# A minibinder at the helix and loop of retinol-binding protein 1

A loop phenylalanine was the only aromatic residue of this site on human retinol-binding protein 1. Beside it lay a helical surface that mixed aliphatic and charged side chains. The starting design was a helical minibinder of 90 residues.

Target: MPVDFTGYWKMLVNENFEEYLRALDVNVALRKIANLLKPDKEIVQDGDHMIIRTLSTFRNYIMDFQVGKEFEEDLTGIDDRKCMTTVSWDGDKLQCVQKGEKEGRGWTQWIEGDELHLEMRVEGVVCKQVFKKVQ

Starting binder: GYTEEQKKALKAMFEELAEESDHPVIKILFRFLRNNVDNPNDYVEHGKNGYELLKKKGGNYTIDDVVAIFAPVLGLDEDDRKELKEELEQ

Predicted complex (target, then binder):
Amino acid sequence: MPVDFTGYWKMLVNENFEEYLRALDVNVALRKIANLLKPDKEIVQDGDHMIIRTLSTFRNYIMDFQVGKEFEEDLTGIDDRKCMTTVSWDGDKLQCVQKGEKEGRGWTQWIEGDELHLEMRVEGVVCKQVFKKVQ
Amino acid sequence: GYTEEQKKALKAMFEELAEESDHPVIKILFRFLRNNVDNPNDYVEHGKNGYELLKKKGGNYTIDDVVAIFAPVLGLDEDDRKELKEELEQ
Repeated sequence: MPVDFTGYWKMLVNENFEEYLRALDVNVALRKIANLLKPDKEIVQDGDHMIIRTLSTFRNYIMDFQVGKEFEEDLTGIDDRKCMTTVSWDGDKLQCVQKGEKEGRGWTQWIEGDELHLEMRVEGVVCKQVFKKVQ
Repeated sequence: GYTEEQKKALKAMFEELAEESDHPVIKILFRFLRNNVDNPNDYVEHGKNGYELLKKKGGNYTIDDVVAIFAPVLGLDEDDRKELKEELEQ
């Protein structure tokens, strides 16, 4: 049975996000602002087509992709880089590789009950986020 | 809470401060405040107090003034304040 990430998710946990952003060379003002935010995730999954919206009172970030197909990801508003990004299934988890200037950049996303778990990585730094399903 | 007229005035005040600066980080800081006027919280009030302080100085404010205004807004410790100052000096 394929995992279905569809839903509206509210943030519960945001561990080490400021150090993750520092590894991306994000300036102190933006890191502090970002660390104050509790963005929502809105995910729509239709087979291998996935739209992931990260929504906050400051900025929104939208991913719209086909699982298994490499695409150019525009990270304007995050660290203002472009990456060649591929999202793939690894069992019940999504694995993302973001190829570009920064080493080891990517993330892993999975579900545990009504919690969405996200582990983001760059240059050996790990940020862990957890969201609760609300719709 | 603030009335809709007060919210509109606060948004204009923060955007005025952002537009008056040529520094992209200062623009970001005041636009963050502008974007959060509809969600009343302590850091909008700190930003309003900062606007009044800068207005008293008649546009002769310093980088140290900006750091002082945003330290409580962002919860900056001593190391954070040094880092922000260095960023603003570039």

The binder's helix 2 rested against target A29, L30, I33, L36 and F58 and made a hydrogen bond to target T57. Helix 4 met target K32 and I33, while helix 5 covered target N27 and V28 and formed salt bridges with target R22, R31 and K32. All structures and all effects of sequence changes were computed predictions, not measurements. Each variant was built on the best design so far, the working design, and compared with it.

## Aliphatic side chains facing the target's helix

The first swap was V73→L in binder helix 4, where valine only grazed target L36. The variant was predicted to bind worse and was dropped. Leucine found no lasting partner on the target, and binder I28 lost its contact with target L30. The longer, differently branched side chain may have shifted how the binder's helices sat on the site.

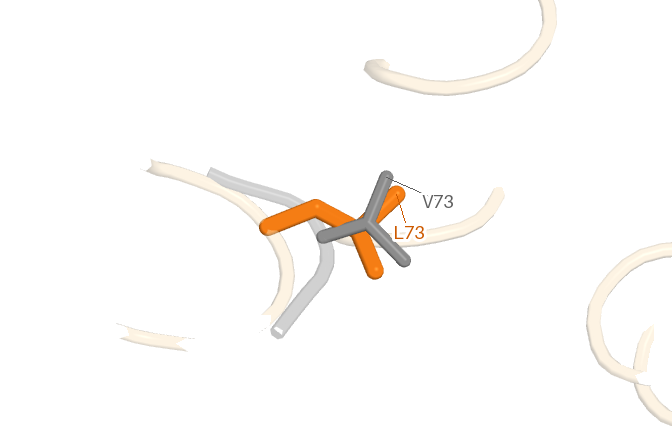
V73→L, with the old side chain in gray and the new in orange; target residues, blue in close-ups, are too distant to be drawn here. Each close-up shows one of several predicted models, with close polar atoms joined by dashes; the description keeps to bonds found in a majority of the models.

In helix 2, I28→A shortened a binder side chain that lay against target L30. This was computed to be unfavorable, so I28 stayed. Alanine only skimmed target L30, I33 and F58, which suggested that the design, as it then stood, relied on the hydrophobic contact of the larger residue.

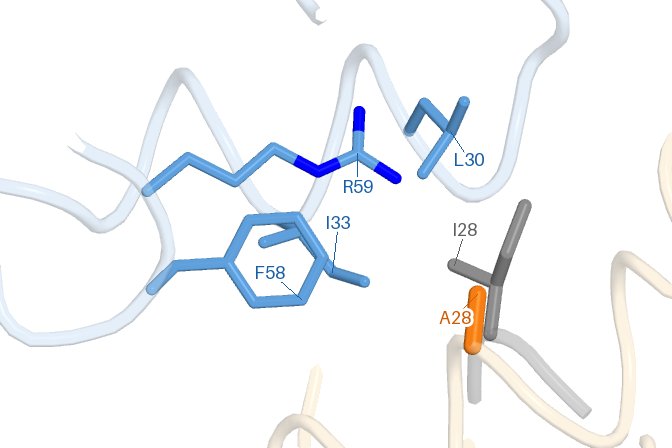
I28→A with target L30, I33, F58 and R59.

## Opposite the target's T57–F58 loop

Binder N35, farther along helix 2, lightly touched target T57 and F58. With N35→D, the variant was expected to be a stronger binder, and it became the working design. Aspartate made the same faint contacts, so these did not explain the gain. A negative charge might have suited a site rich in arginine and lysine, including target R59 in that loop, but no new salt bridge appeared.

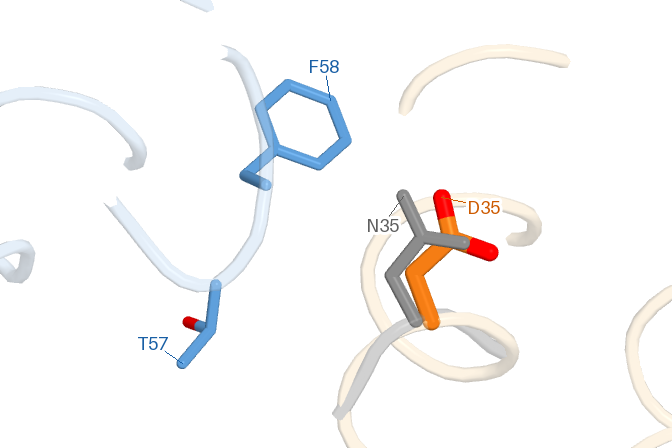
N35→D with target T57 and F58.

Next door, N36→Q added a methylene to the binder amide that hydrogen-bonded to target T57. The swap was predicted to be helpful and was kept. Glutamine still bonded to T57. Around it, binder D35 settled against target F58, and Y43 of binder helix 3 took over from binder F32 as the partner of target L36. The extra reach probably let the surfaces sit differently without giving up the hydrogen bond.

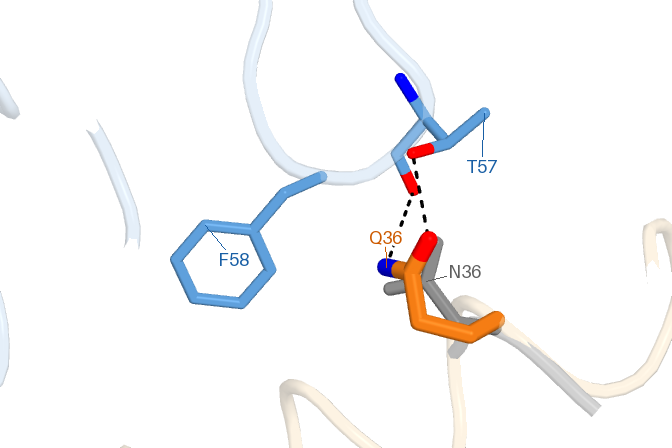
N36→Q with target T57 and F58.

N39→D placed an acid in the binder loop after helix 2, where asparagine brushed target T57. Predicted binding was about the same, and the swap was not adopted. Aspartate remained just as marginal to T57, perhaps too exposed for its charge to matter.

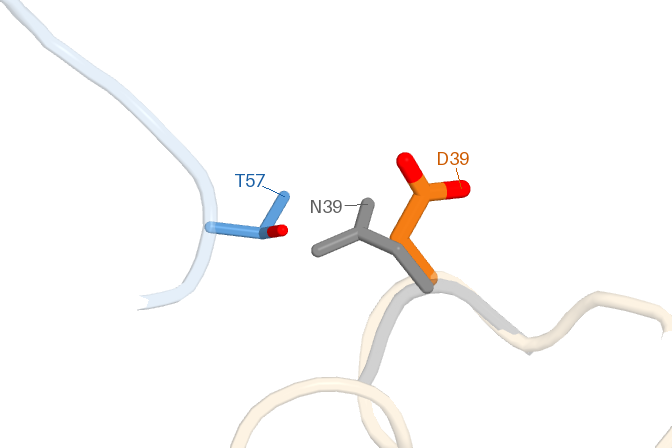
N39→D with target T57.

## Around the rim of the interface

Binder V73, still at the fringe of target L36, was next changed by V73→I. This variant was predicted to bind slightly better and was carried forward. Isoleucine also only grazed L36, leaving no clear explanation in the contacts. Unlike leucine, it retains the β-branch of valine, so it may have added bulk in a shape that this position accommodated.

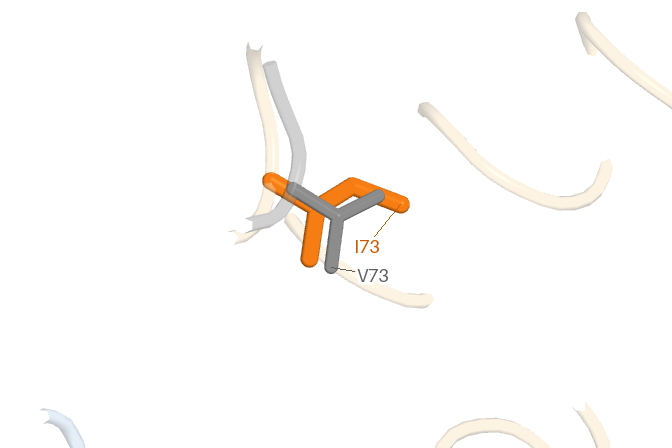
V73→I, with no target residue near enough to be drawn.

In helix 5, E87→I replaced a binder glutamate that leaned on target N27. The swap was predicted to be harmless but no real improvement, so E87 remained. Isoleucine touched both N27 and V28 of the target. Extra hydrophobic contact at this edge apparently counted for little.

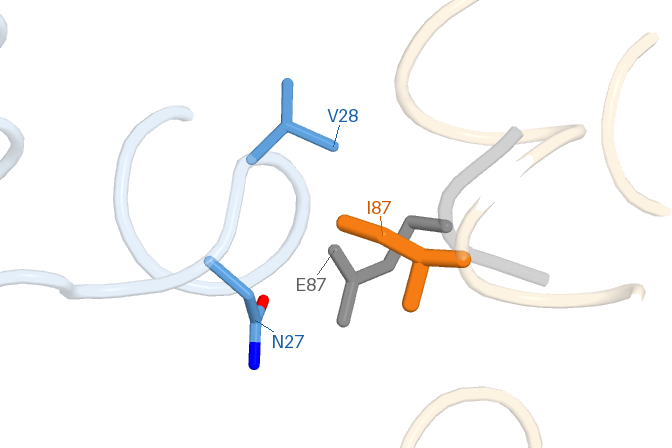
E87→I with target N27 and V28.

D35→N restored the original amide at a binder position whose aspartate now rested on target F58. The reversal was computed to be unfavorable, and D35 was retained. Asparagine fell back to glancing contact with target T57 and F58. Since the two side chains are nearly the same size, and aspartate had now been preferred in two backgrounds, its charge was the likely cause.

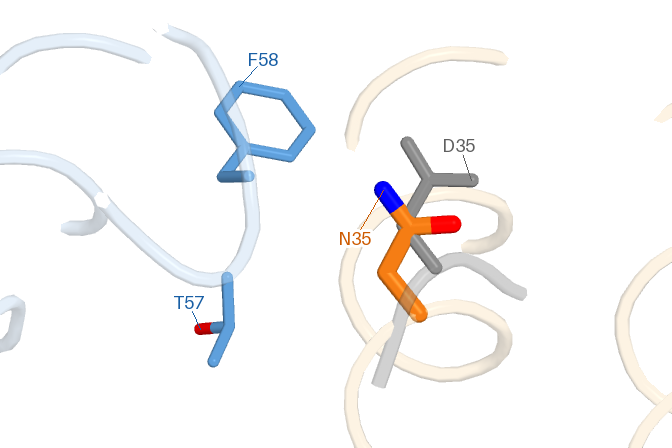
D35→N with target T57 and F58.

The paired swap N39→S/E87→T altered the binder loop residue that brushed target T57 and the helix 5 residue that lay on target N27. Together they were computed to be slightly favorable, and both entered the working design. Serine stayed at the margin of T57, and threonine only skimmed target N27 and V28. Smaller polar side chains may have fitted these edges more easily, but neither swap was tested alone, so neither could take the credit.

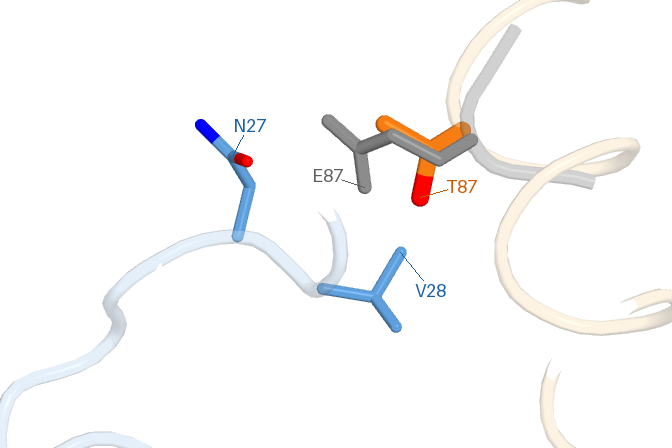
E87→T, from the paired swap, with target N27 and V28.

## Around target K32

L74→V shortened a residue of binder helix 4 that pressed against target K32 and I33. The result was expected to be a far weaker binder and was discarded. Valine still met K32, but touched target L36 in place of I33. Leucine's reach to I33 was probably important, and valine's lower helix propensity may have added to the cost.

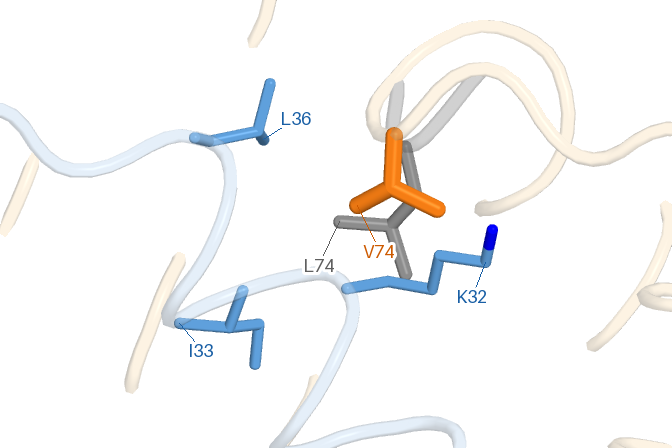
L74→V with target K32, I33 and L36.

V44→I/D80→E enlarged two binder residues. V44, in helix 3, had no persistent contact with the target, while D80, in helix 5, lay against target K32 and formed a salt bridge with it, close to the like charge of target E18. The pair was computed to be roughly neutral and was not kept. I44 stayed off the target, and E80 had the same attractive and repulsive neighbors as aspartate. Elsewhere, binder F32 replaced Y43 on target L36, binder T87 gained target N27, and binder L74 lost target I33. These shifts may have offset one another. They also cautioned against blaming the L74→V result solely on the loss of I33.

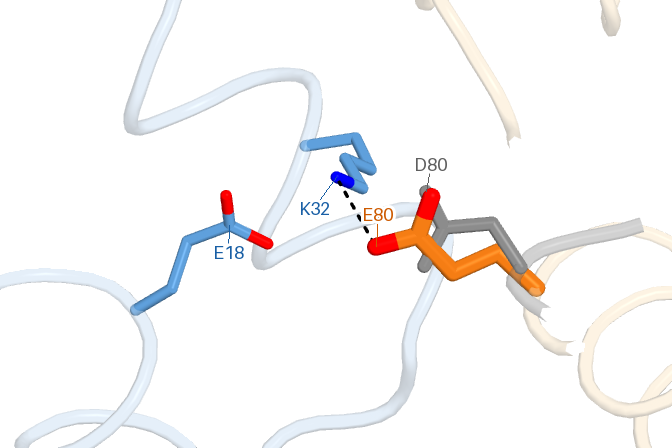
D80→E, from the paired swap, with target E18 and K32.

## Helix 2 between target I33 and F58

R31→M removed a positive charge from a binder position that only glanced off target F58. The variant was predicted to bind about as well as the working design, which kept R31. Methionine made similarly faint contact with F58. Making this helix less positive was evidently not enough in itself, so the preference for D35 was probably local.

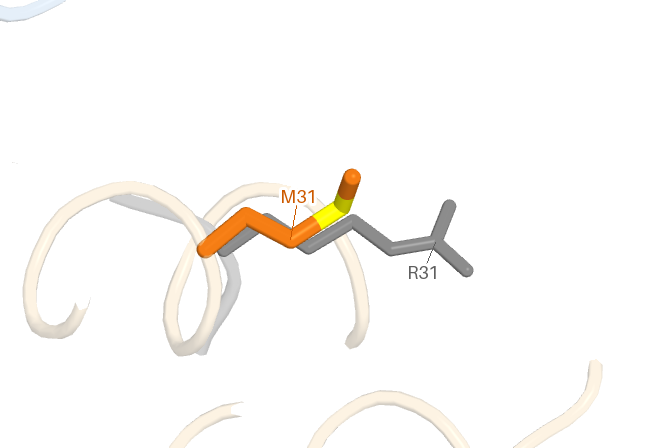
R31→M, with no target residue near enough to be drawn.

The ring of binder F32 lay against target I33 and F58, and F32→L exchanged it for a smaller aliphatic group. This was predicted to be very harmful, so F32 stayed. Leucine held I33 and reached target L36, but lost F58, as did binder D35. Binder I28 and L29 left target L30 and A29, respectively, for I33, and binder D80 picked up target V28. Such broad rearrangement suggested that the contact between the two rings helped to position all of helix 2.

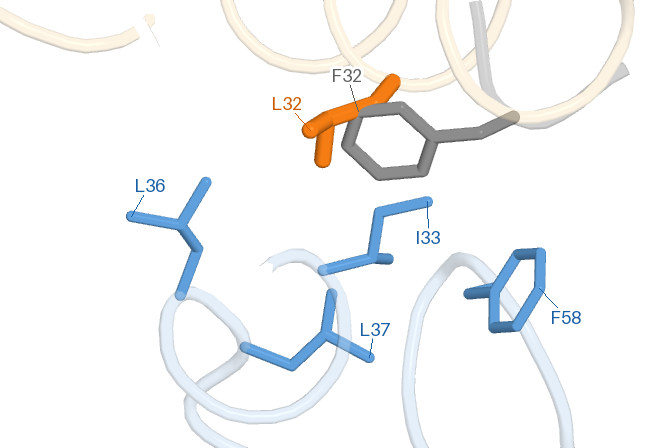
F32→L with target I33, L36, L37 and F58.

I28→A was then tried in the updated working design, where binder I28 still rested on target L30. This time predicted binding hardly changed, and isoleucine was left in place. Alanine lightly touched target L30, I33, F58 and R59, while binder L84 gained a contact with target A29. That contact, or the swaps adopted in the meantime, may have made up for the smaller side chain.

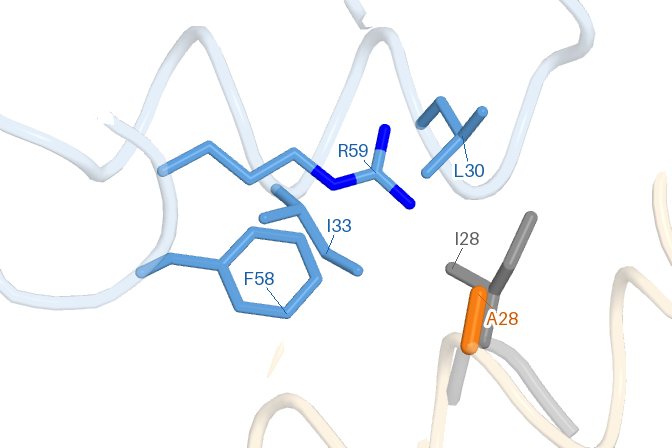
I28→A with target L30, I33, F58 and R59.

## The whole interface

The best design carried N35→D/N36→Q/N39→S/V73→I/E87→T. It was predicted to bind far better than the starting design, and its interface was modelled with confidence.

Final binder: GYTEEQKKALKAMFEELAEESDHPVIKILFRFLRDQVDSPNDYVEHGKNGYELLKKKGGNYTIDDVVAIFAPILGLDEDDRKELKETLEQ

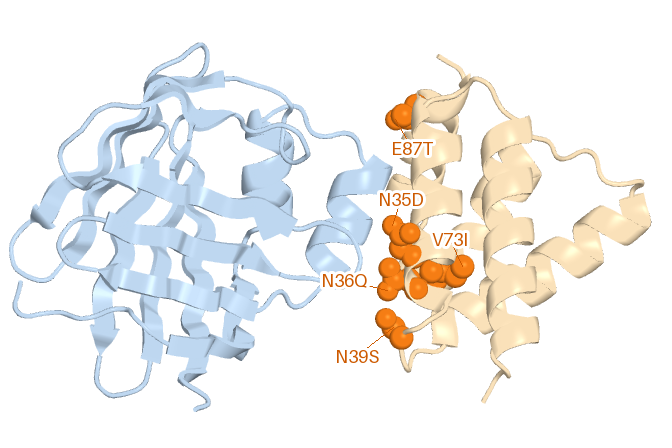
The final complex, with the target in pale blue, the binder in pale orange and the side chains that differ from the start as orange spheres.

For this target, the predictions favored an aromatic ring at binder position 32, spanning target I33 and F58, and leucine at 74, against target K32 and I33. Opposite the target's loop, they preferred aspartate at 35 beside F58 and glutamine at 36, which hydrogen-bonded to T57, including its backbone. Binder I28, L29 and Y43 supplied hydrophobic cover for target L30, A29 and L36, although the need for bulk at 28 depended on the background.

At the rim, the predictions leaned toward β-branched isoleucine at 73 and, as a pair, small polar residues at 39 and 87. Binder D80 and E83 paired with target K32, R22 and R31, but their charges were never removed, so their worth remained untested. The swaps to avoid, by prediction, were above all F32→L and L74→V, followed by leucine at 73 and a return to asparagine at 35.